The target is an F-box domain-containing protein from bacteria, or possibly one domain of it: MAREHTGTNRERSEYYGALQDIVDALFAQYGDMDPTIAEAIGAKVRRLDVVVAAEAADLPEELYRIVTLLPPGDYTRARLCTQLNSAIAGHAWGQVYGTVE

The starting design is a 65-residue minibinder: PPLTEQQRMRRERRRQLKPIVRAVKERLRRAGNTSPEAQRAGLMEIIALGRTLADNVRRVALANQ

Predicted complex (target, then binder):
Amino acid sequence: MAREHTGTNRERSEYYGALQDIVDALFAQYGDMDPTIAEAIGAKVRRLDVVVAAEAADLPEELYRIVTLLPPGDYTRARLCTQLNSAIAGHAWGQVYGTVE
Amino acid sequence: PPLTEQQRMRRERRRQLKPIVRAVKERLRRAGNTSPEAQRAGLMEIIALGRTLADNVRRVALANQ
């Protein structure tokens, strides 16, 4: 029932790792493929797919906003993680929300 | 000011997605399954359905222009 939550002094949000869950879910459709092969054949998601995943996950508005600010285009896993991590770093959210891979 | 078409489509996506999210969460609750694997599978299911409904919302919006 209860989720573990610990951050009472701005350490971890209860939403720590939510972006990682979204990235994993978006690319799970390629899960039986070698990641290198998936990258080579253009295993990408649309920006709209990322926006919809953020909506489905009920992200806090501030995290949702970094998703809505993604530049136009399709995203490999690596490109998506680079963009999200750049935004996380720019807000100093690494300890609050975590990074993605 | 009136909503843009993109804002209208976002509202419609969220309207359609909300009962899907609720249904998947309720199914997991009834099963008593709190494992990380089951929760991830539920999220993947919601995302897959959300992609389909987003495409349908866009298609309907274009048909009404």
């Amino acid at each position: 029932m209860a989720r573990e939550h610990t951050g009472t002094n701005r350490e971890r949000s209860e939403y720590y790792g939510a972006l990682q869950d979204i990235v994993d879910a978006l690319f799970a459709q390629y899960g039986d493929m070698d990641p290198t092969i998936a990258e080579a054949i253009g295993a990408k998601v649309r920006r709209l797919d990322v926006v919809v995943a953020a909506e489905a996950a009920d992200l806090p508005e501030e995290l949702y906003r970094i998703v809505t600010l993604l530049p136009p285009g399709d995203y490999t896993r690596a490109r998506l993680c680079t963009q999200l991590n750049s935004a996380i770093a720019g807000h100093a959210w690494g300890q609050v929300y975590g990074t993605v891979e | 000011p009136p909503l843009t078409e993109q804002q209208r489509m976002r509202r419609e996506r969220r309207r359609q997605l909300k009962p899907i999210v609720r249904a998947v969460k309720e199914r997991l609750r009834r099963a008593g399954n709190t494992s990380p694997e089951a929760q991830r599978a539920g999220l993947m299911e919601i995302i897959a359905l959300g992609r389909t409904l987003a495409d349908n919302v866009r298609r309907v919006a274009l048909a009404n222009q």

The site is largely helical. Target Ala25, Leu48, Val52, Ala53 and Ala56 offer nonpolar surface, accompanied by target Tyr64, Arg46 and the acidic Asp49, Glu55, Asp58 and Glu61. The binder meets it with two helices, the first bearing Arg14 and Lys25, the second Leu43 and Arg51. Below, residues belong to the binder unless assigned to the target.

Every structure and every verdict on binding comes from computation, not measurement. Each variant makes two changes to the current lead, initially the starting design, so neither change can be judged alone.

## Variant 1

Judged against the current lead, the p.Ile46Met and p.Arg51Gln variant has a looser predicted hold on the target. In the second helix, Ile46 rests on target Ala56 and Arg51 forms a salt bridge with target Asp49. Neutral glutamine cannot supply that charge pairing, a plausible cost, although the variant cannot be placed reliably.

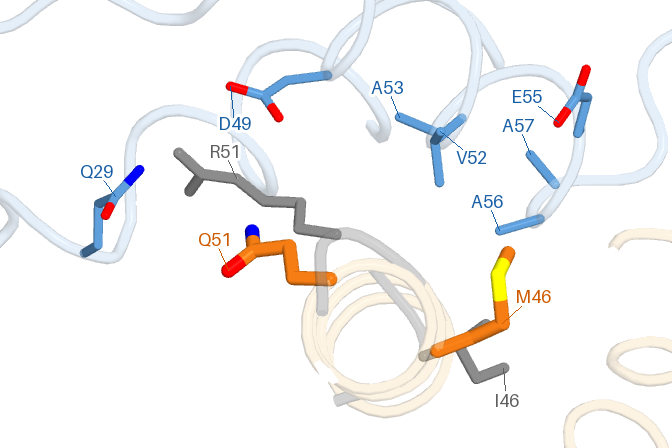
The p.Arg51Gln and p.Ile46Met changes overlaid on the earlier pose, with old side chains gray, new ones orange and target residues, including Asp49 and Ala56, blue. These views use one predicted model apiece and draw its polar contacts as dashes; a bond that most other predictions lack is treated as absent in the text.

## Variant 2

The pair p.Arg14Tyr and p.Ala54Phe is predicted to be unfavorable. Arg14 lies against target Glu55, while Ala54, in the second helix, grazes target Leu48 and Val52. No dependable pose emerges; lost positive charge or added bulk may be responsible.

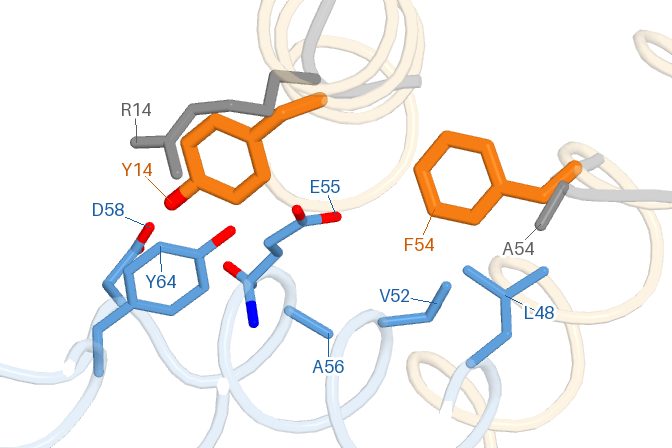
The p.Arg14Tyr and p.Ala54Phe changes on the earlier pose, near target Leu48, Val52 and Glu55.

## Variant 3

With p.Leu43Glu and p.Arg51Gly, predicted affinity falls. Leu43 contacts target Asp21, Ala25 and Ala57, probably poor surroundings for an acid. Glycine forfeits the bridge to target Asp49 and may weaken the helix. The new geometry is uncertain.

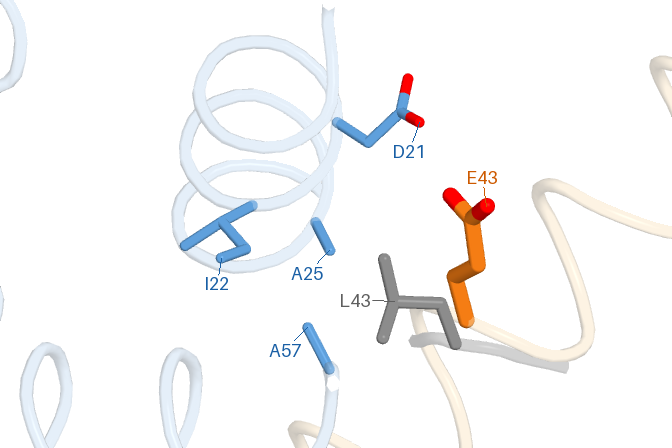
The p.Leu43Glu change on the earlier pose, near target Asp21, Ala25 and Ala57.

## Variant 4

Carrying p.Arg10Gln and p.Leu43Ala, the binder has a firmer modelled hold than the current lead. In the first helix, Gln10 preserves arginine's hydrogen bond and packing with target Tyr64, whereas Ala43 only brushes target Ala25. The benefit may arise elsewhere: Arg14 gains a salt bridge to target Glu61 and contact with target Tyr64, and Val21 meets target Ala56. Both changes are carried forward.

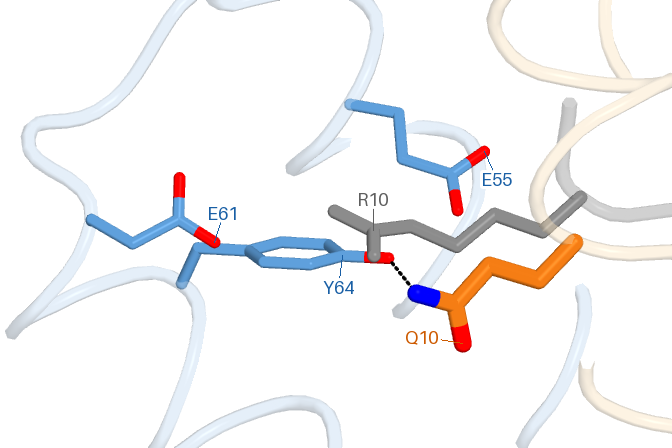
The p.Arg10Gln change with target Glu55, Glu61 and Tyr64.

## Variant 5

Together, p.Arg14Ser and p.Ile46Leu are computed to be strongly unfavorable. Arg14 now engages target Glu55, Glu61 and Tyr64, while Ile46 hardly reaches target Ala56. Short, uncharged serine seems the likelier liability, but there is no trustworthy structure to confirm this.

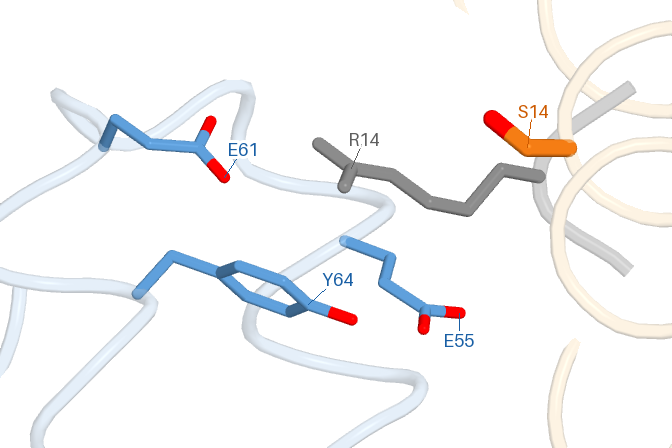
The p.Arg14Ser change on the earlier pose, near target Glu55, Glu61 and Tyr64.

## Variant 6

After p.Gln10Tyr and p.Asp55Gln, expected affinity drops sharply. Gln10 hydrogen-bonds to target Tyr64, and Asp55, in the second helix, pairs with target Arg46. A bulky ring could disturb the former contact and a neutral amide weaken the latter, though the variant's placement is unresolved.

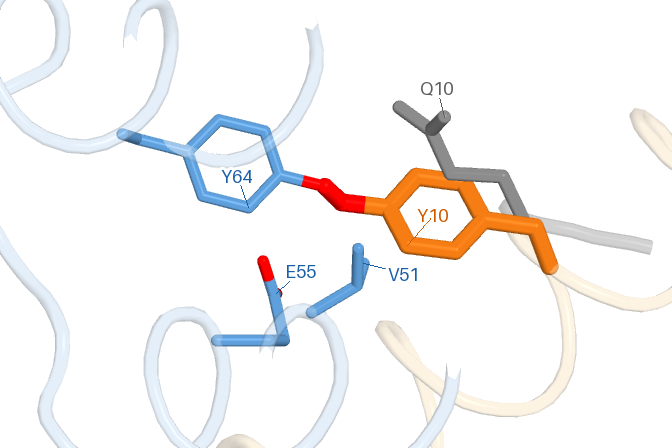
The p.Gln10Tyr change with target Val51, Glu55 and Tyr64.

## Variant 7

Relative to the current lead, p.Arg13Phe and p.Arg40Gln give a far firmer predicted hold. Position 13, in the first helix, trades a salt bridge with target Glu55 for packing against target Leu48 and Val52, plausibly shielding them from water. Arg40 merely skims target Ala28, whereas Gln40 hydrogen-bonds to the backbone of target Ala25.

The pose also shifts. Arg14 gains a bridge to target Glu55, Lys18 settles against the same residue, and Leu17 reaches target Val52. Gln10 loses its hydrogen bond, and Met44 and Ile47 leave target Ala28 and Ala25, respectively. This variant becomes the current lead.

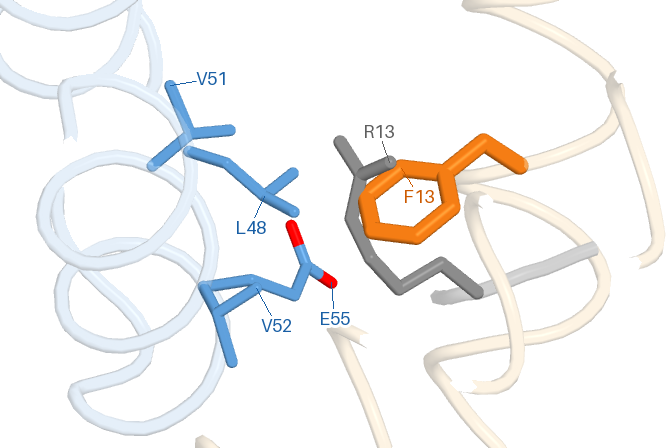
The p.Arg13Phe change with target Leu48, Val52 and Glu55.

## Variant 8

The combination of p.Leu17Tyr and p.Arg51Val is modelled as highly unfavorable. In the first helix, Tyr17 keeps leucine's contacts with target Val52 and Glu55 and adds target Ala56. Valine, however, scarcely reaches the surface where Arg51 lies against target Arg46 and Leu48 and bridges to target Asp49. Phe13 also loses target Leu48, and Lys18 loses target Glu55. These losses apparently outweigh the gains, which include a restored Gln10 hydrogen bond.

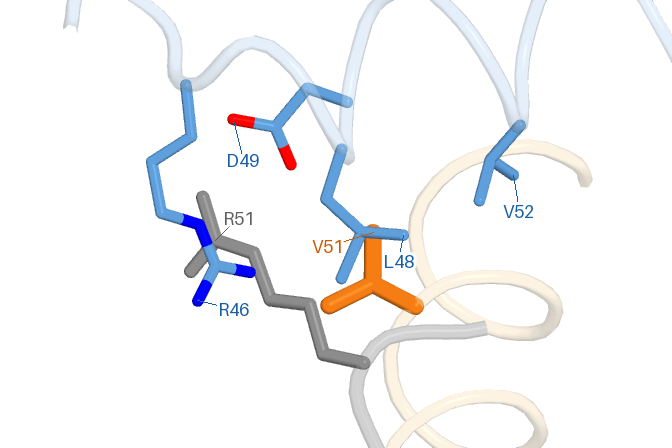
The p.Arg51Val change with target Arg46, Leu48, Asp49 and Val52.

## Variant 9

With p.Lys18Thr and p.Ile46Leu, computed affinity declines. Thr18 offers target Glu55 a hydrogen bond in place of lysine's salt bridge and packing. Leu46 only grazes target Val52 and Ala56, where isoleucine rests on the latter. Val21 gains packing against target Glu55 as Arg14 loses it. Weaker charge pairing and poorer fit may both contribute.

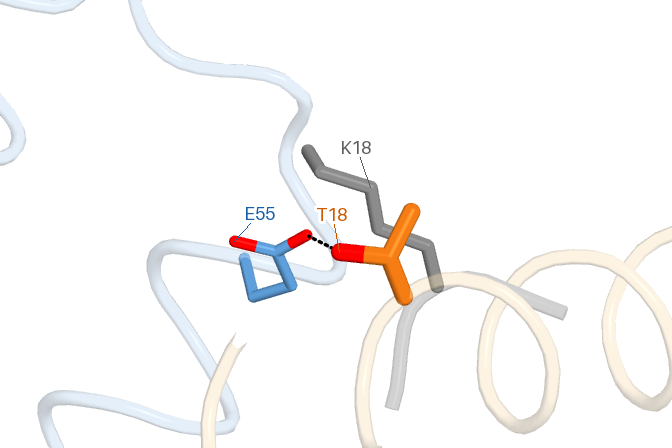
The p.Lys18Thr change with target Glu55.

## Variant 10

The p.Leu17Phe and p.Arg51His variant is predicted to hold far more loosely than the current lead, and its position is unclear. Phenylalanine may crowd leucine's place against target Val52 and Glu55. Histidine, shorter than arginine and mostly neutral, is unlikely to maintain the bridge to target Asp49.

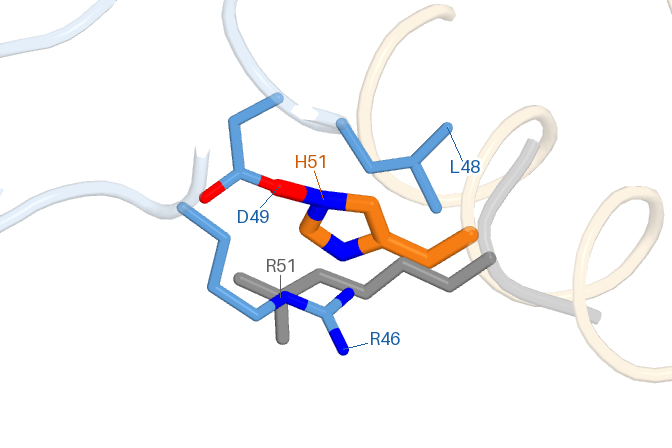
The p.Arg51His change with target Arg46, Leu48 and Asp49.

## Variant 11

For p.Arg14Glu with p.Lys25Leu, the prediction is strongly unfavorable. Arg14 bridges to target Glu55 and Glu61, while Lys25 pairs with target Asp58 and hydrogen-bonds to the backbone of target Ala56. No reliable arrangement is found, but glutamate would presumably repel the nearby acids, and leucine can make neither of lysine's polar contacts.

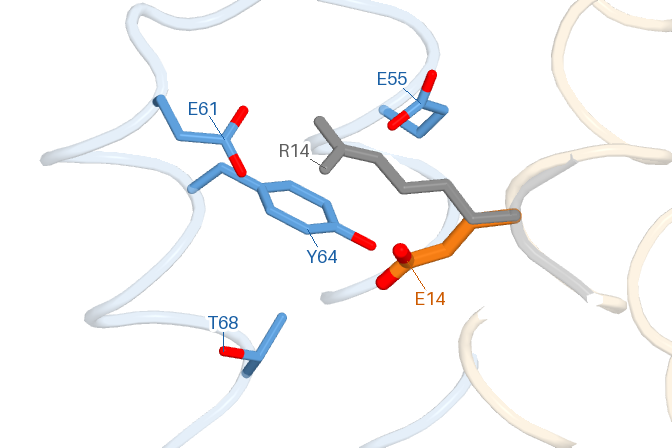
The p.Arg14Glu change on the earlier pose, near target Glu55, Glu61 and Tyr64.

## Variant 12

With p.Arg14His and p.Ile46Trp, modelled affinity falls steeply. Histidine probably lacks the reach and charge to span target Glu55 and Glu61, and tryptophan may overfill isoleucine's space beside target Ala56. The pose is too uncertain to distinguish these explanations.

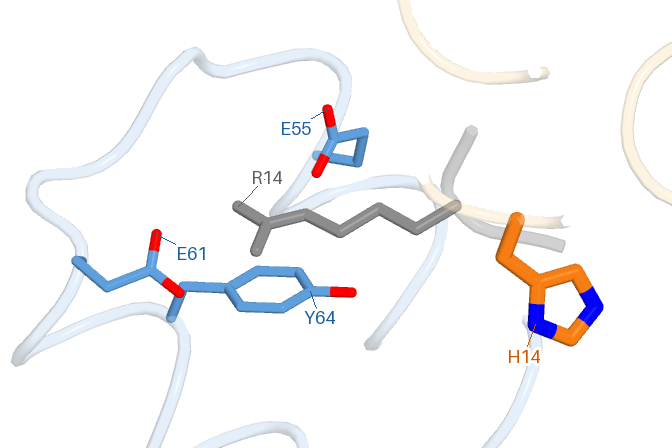
The p.Arg14His change on the earlier pose, near target Glu55, Glu61 and Tyr64.

## Variant 13

Compared with the current lead, p.Lys18Arg and p.Arg51Glu leave a much looser predicted hold. Arg18 retains the charge that pairs with target Glu55, whereas Glu51 reverses the charge facing target Asp49. Repulsion there is the likelier cause, though the new contacts cannot be assigned.

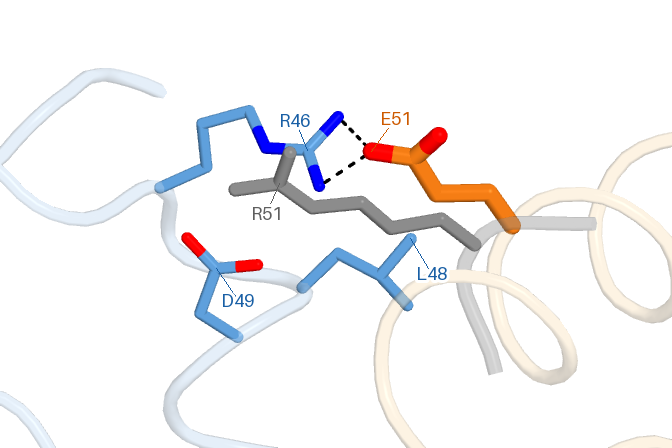
The p.Arg51Glu change with target Arg46, Leu48 and Asp49.

## Variant 14

The changes p.Val21Ile and p.Gln40Glu have essentially no net effect on predicted binding. In the first helix, Ile21 keeps contact with target Ala56 and adds target Glu55. Glu40 exchanges the hydrogen bond to target Ala25 for packing against target Ala28, and Ile47 gains target Val52. These differences may be minor or may cancel; the current lead stays.

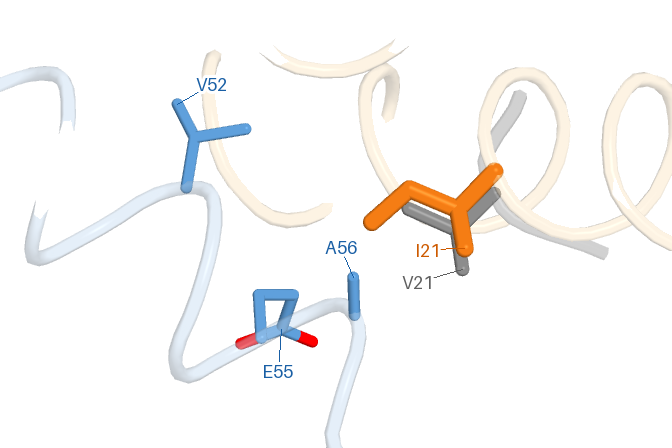
The p.Val21Ile change with target Val52, Glu55 and Ala56.

## Variant 15

After p.Gln40Val and p.Arg51Glu, expected affinity is much lower. Valine's side chain cannot hydrogen-bond to the backbone of target Ala25, and glutamate again replaces the partner of target Asp49 with a like charge. Without a credible pose, either remains a possible cause.

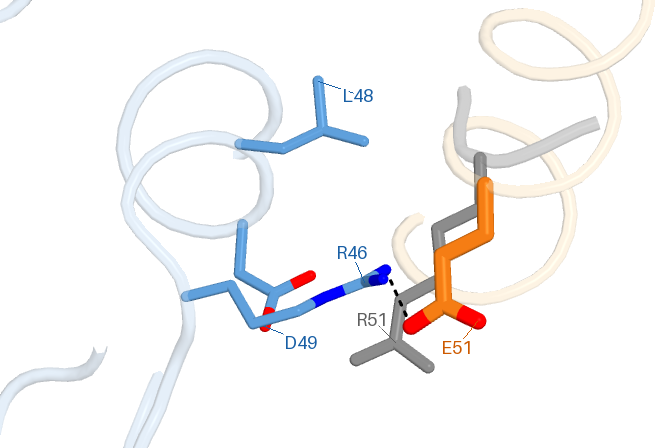
The p.Arg51Glu change beside target Arg46, Leu48 and Asp49.

## Variant 16

Against the current lead, the p.Glu5Leu and p.Ala43Leu variant has a firmer computed hold. Position 5, in the first helix, makes no persistent target contact with either side chain. Ala43 likewise makes none, but Leu43 nestles against target Ala25 and Ala53, and Ile47 gains target Val52. Added nonpolar packing is a plausible explanation, which would suggest that variant 4 advances despite losing this leucine. Both changes are kept.

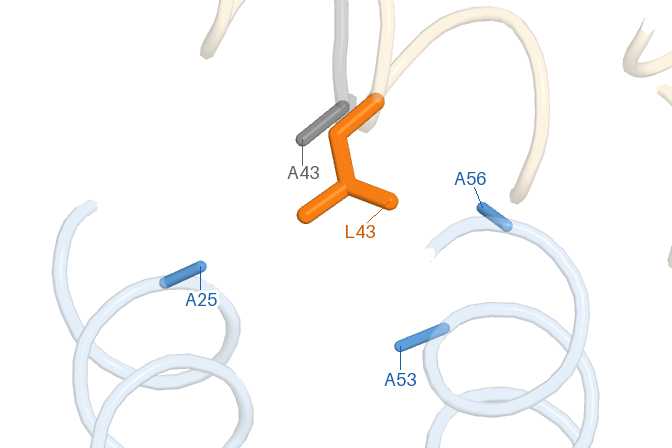
The p.Ala43Leu change with target Ala25, Ala53 and Ala56.

## The resulting interface

Variant 16 ranks highest, with predicted binding far better than that of the starting design. It carries p.Glu5Leu, p.Arg10Gln, p.Arg13Phe and p.Arg40Gln, with Leu43 restored, and its interface is modelled with confidence.

Its sequence is: PPLTLQQRMQREFRRQLKPIVRAVKERLRRAGNTSPEAQQAGLMEIIALGRTLADNVRRVALANQ

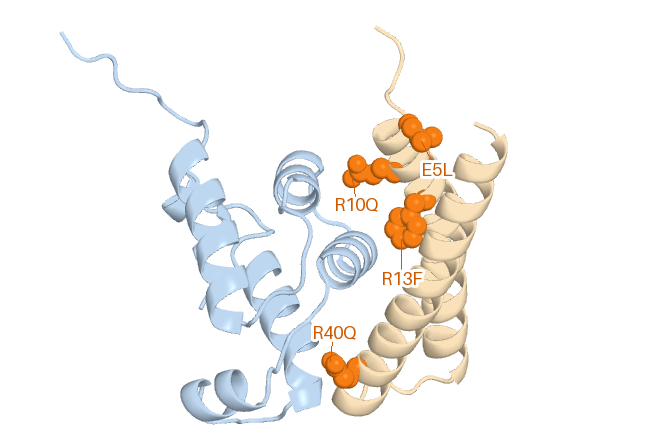
The final complex, with the target pale blue, the binder pale orange and side chains differing from the start as orange spheres.

The predictions favor long, positively charged side chains facing the target's acids. The strongest cases are Arg14, facing target Glu55 and Glu61, and Arg51, facing target Asp49: every variant replacing either ranks lower. Lys18 and Lys25 extend this pattern to target Glu55 and Asp58, on thinner evidence.

They also favor nonpolar cover for the target's hydrophobic surface. Phe13 lies over target Leu48 and Val52, Leu17 and Ile47 meet target Val52, Val21 meets target Ala56, and Ala54 meets target Leu48. Leu43 covers target Ala25 and Ala53. Nearby, Gln40 donates a hydrogen bond to the target backbone, although one variant does about as well without it.

Since all changes come in pairs, individual preferences remain inferences. Within that limit, the predictions favor keeping Leu17 and Ile46 over the alternatives tried, and above all avoiding short, neutral or acidic side chains at positions 14 and 51.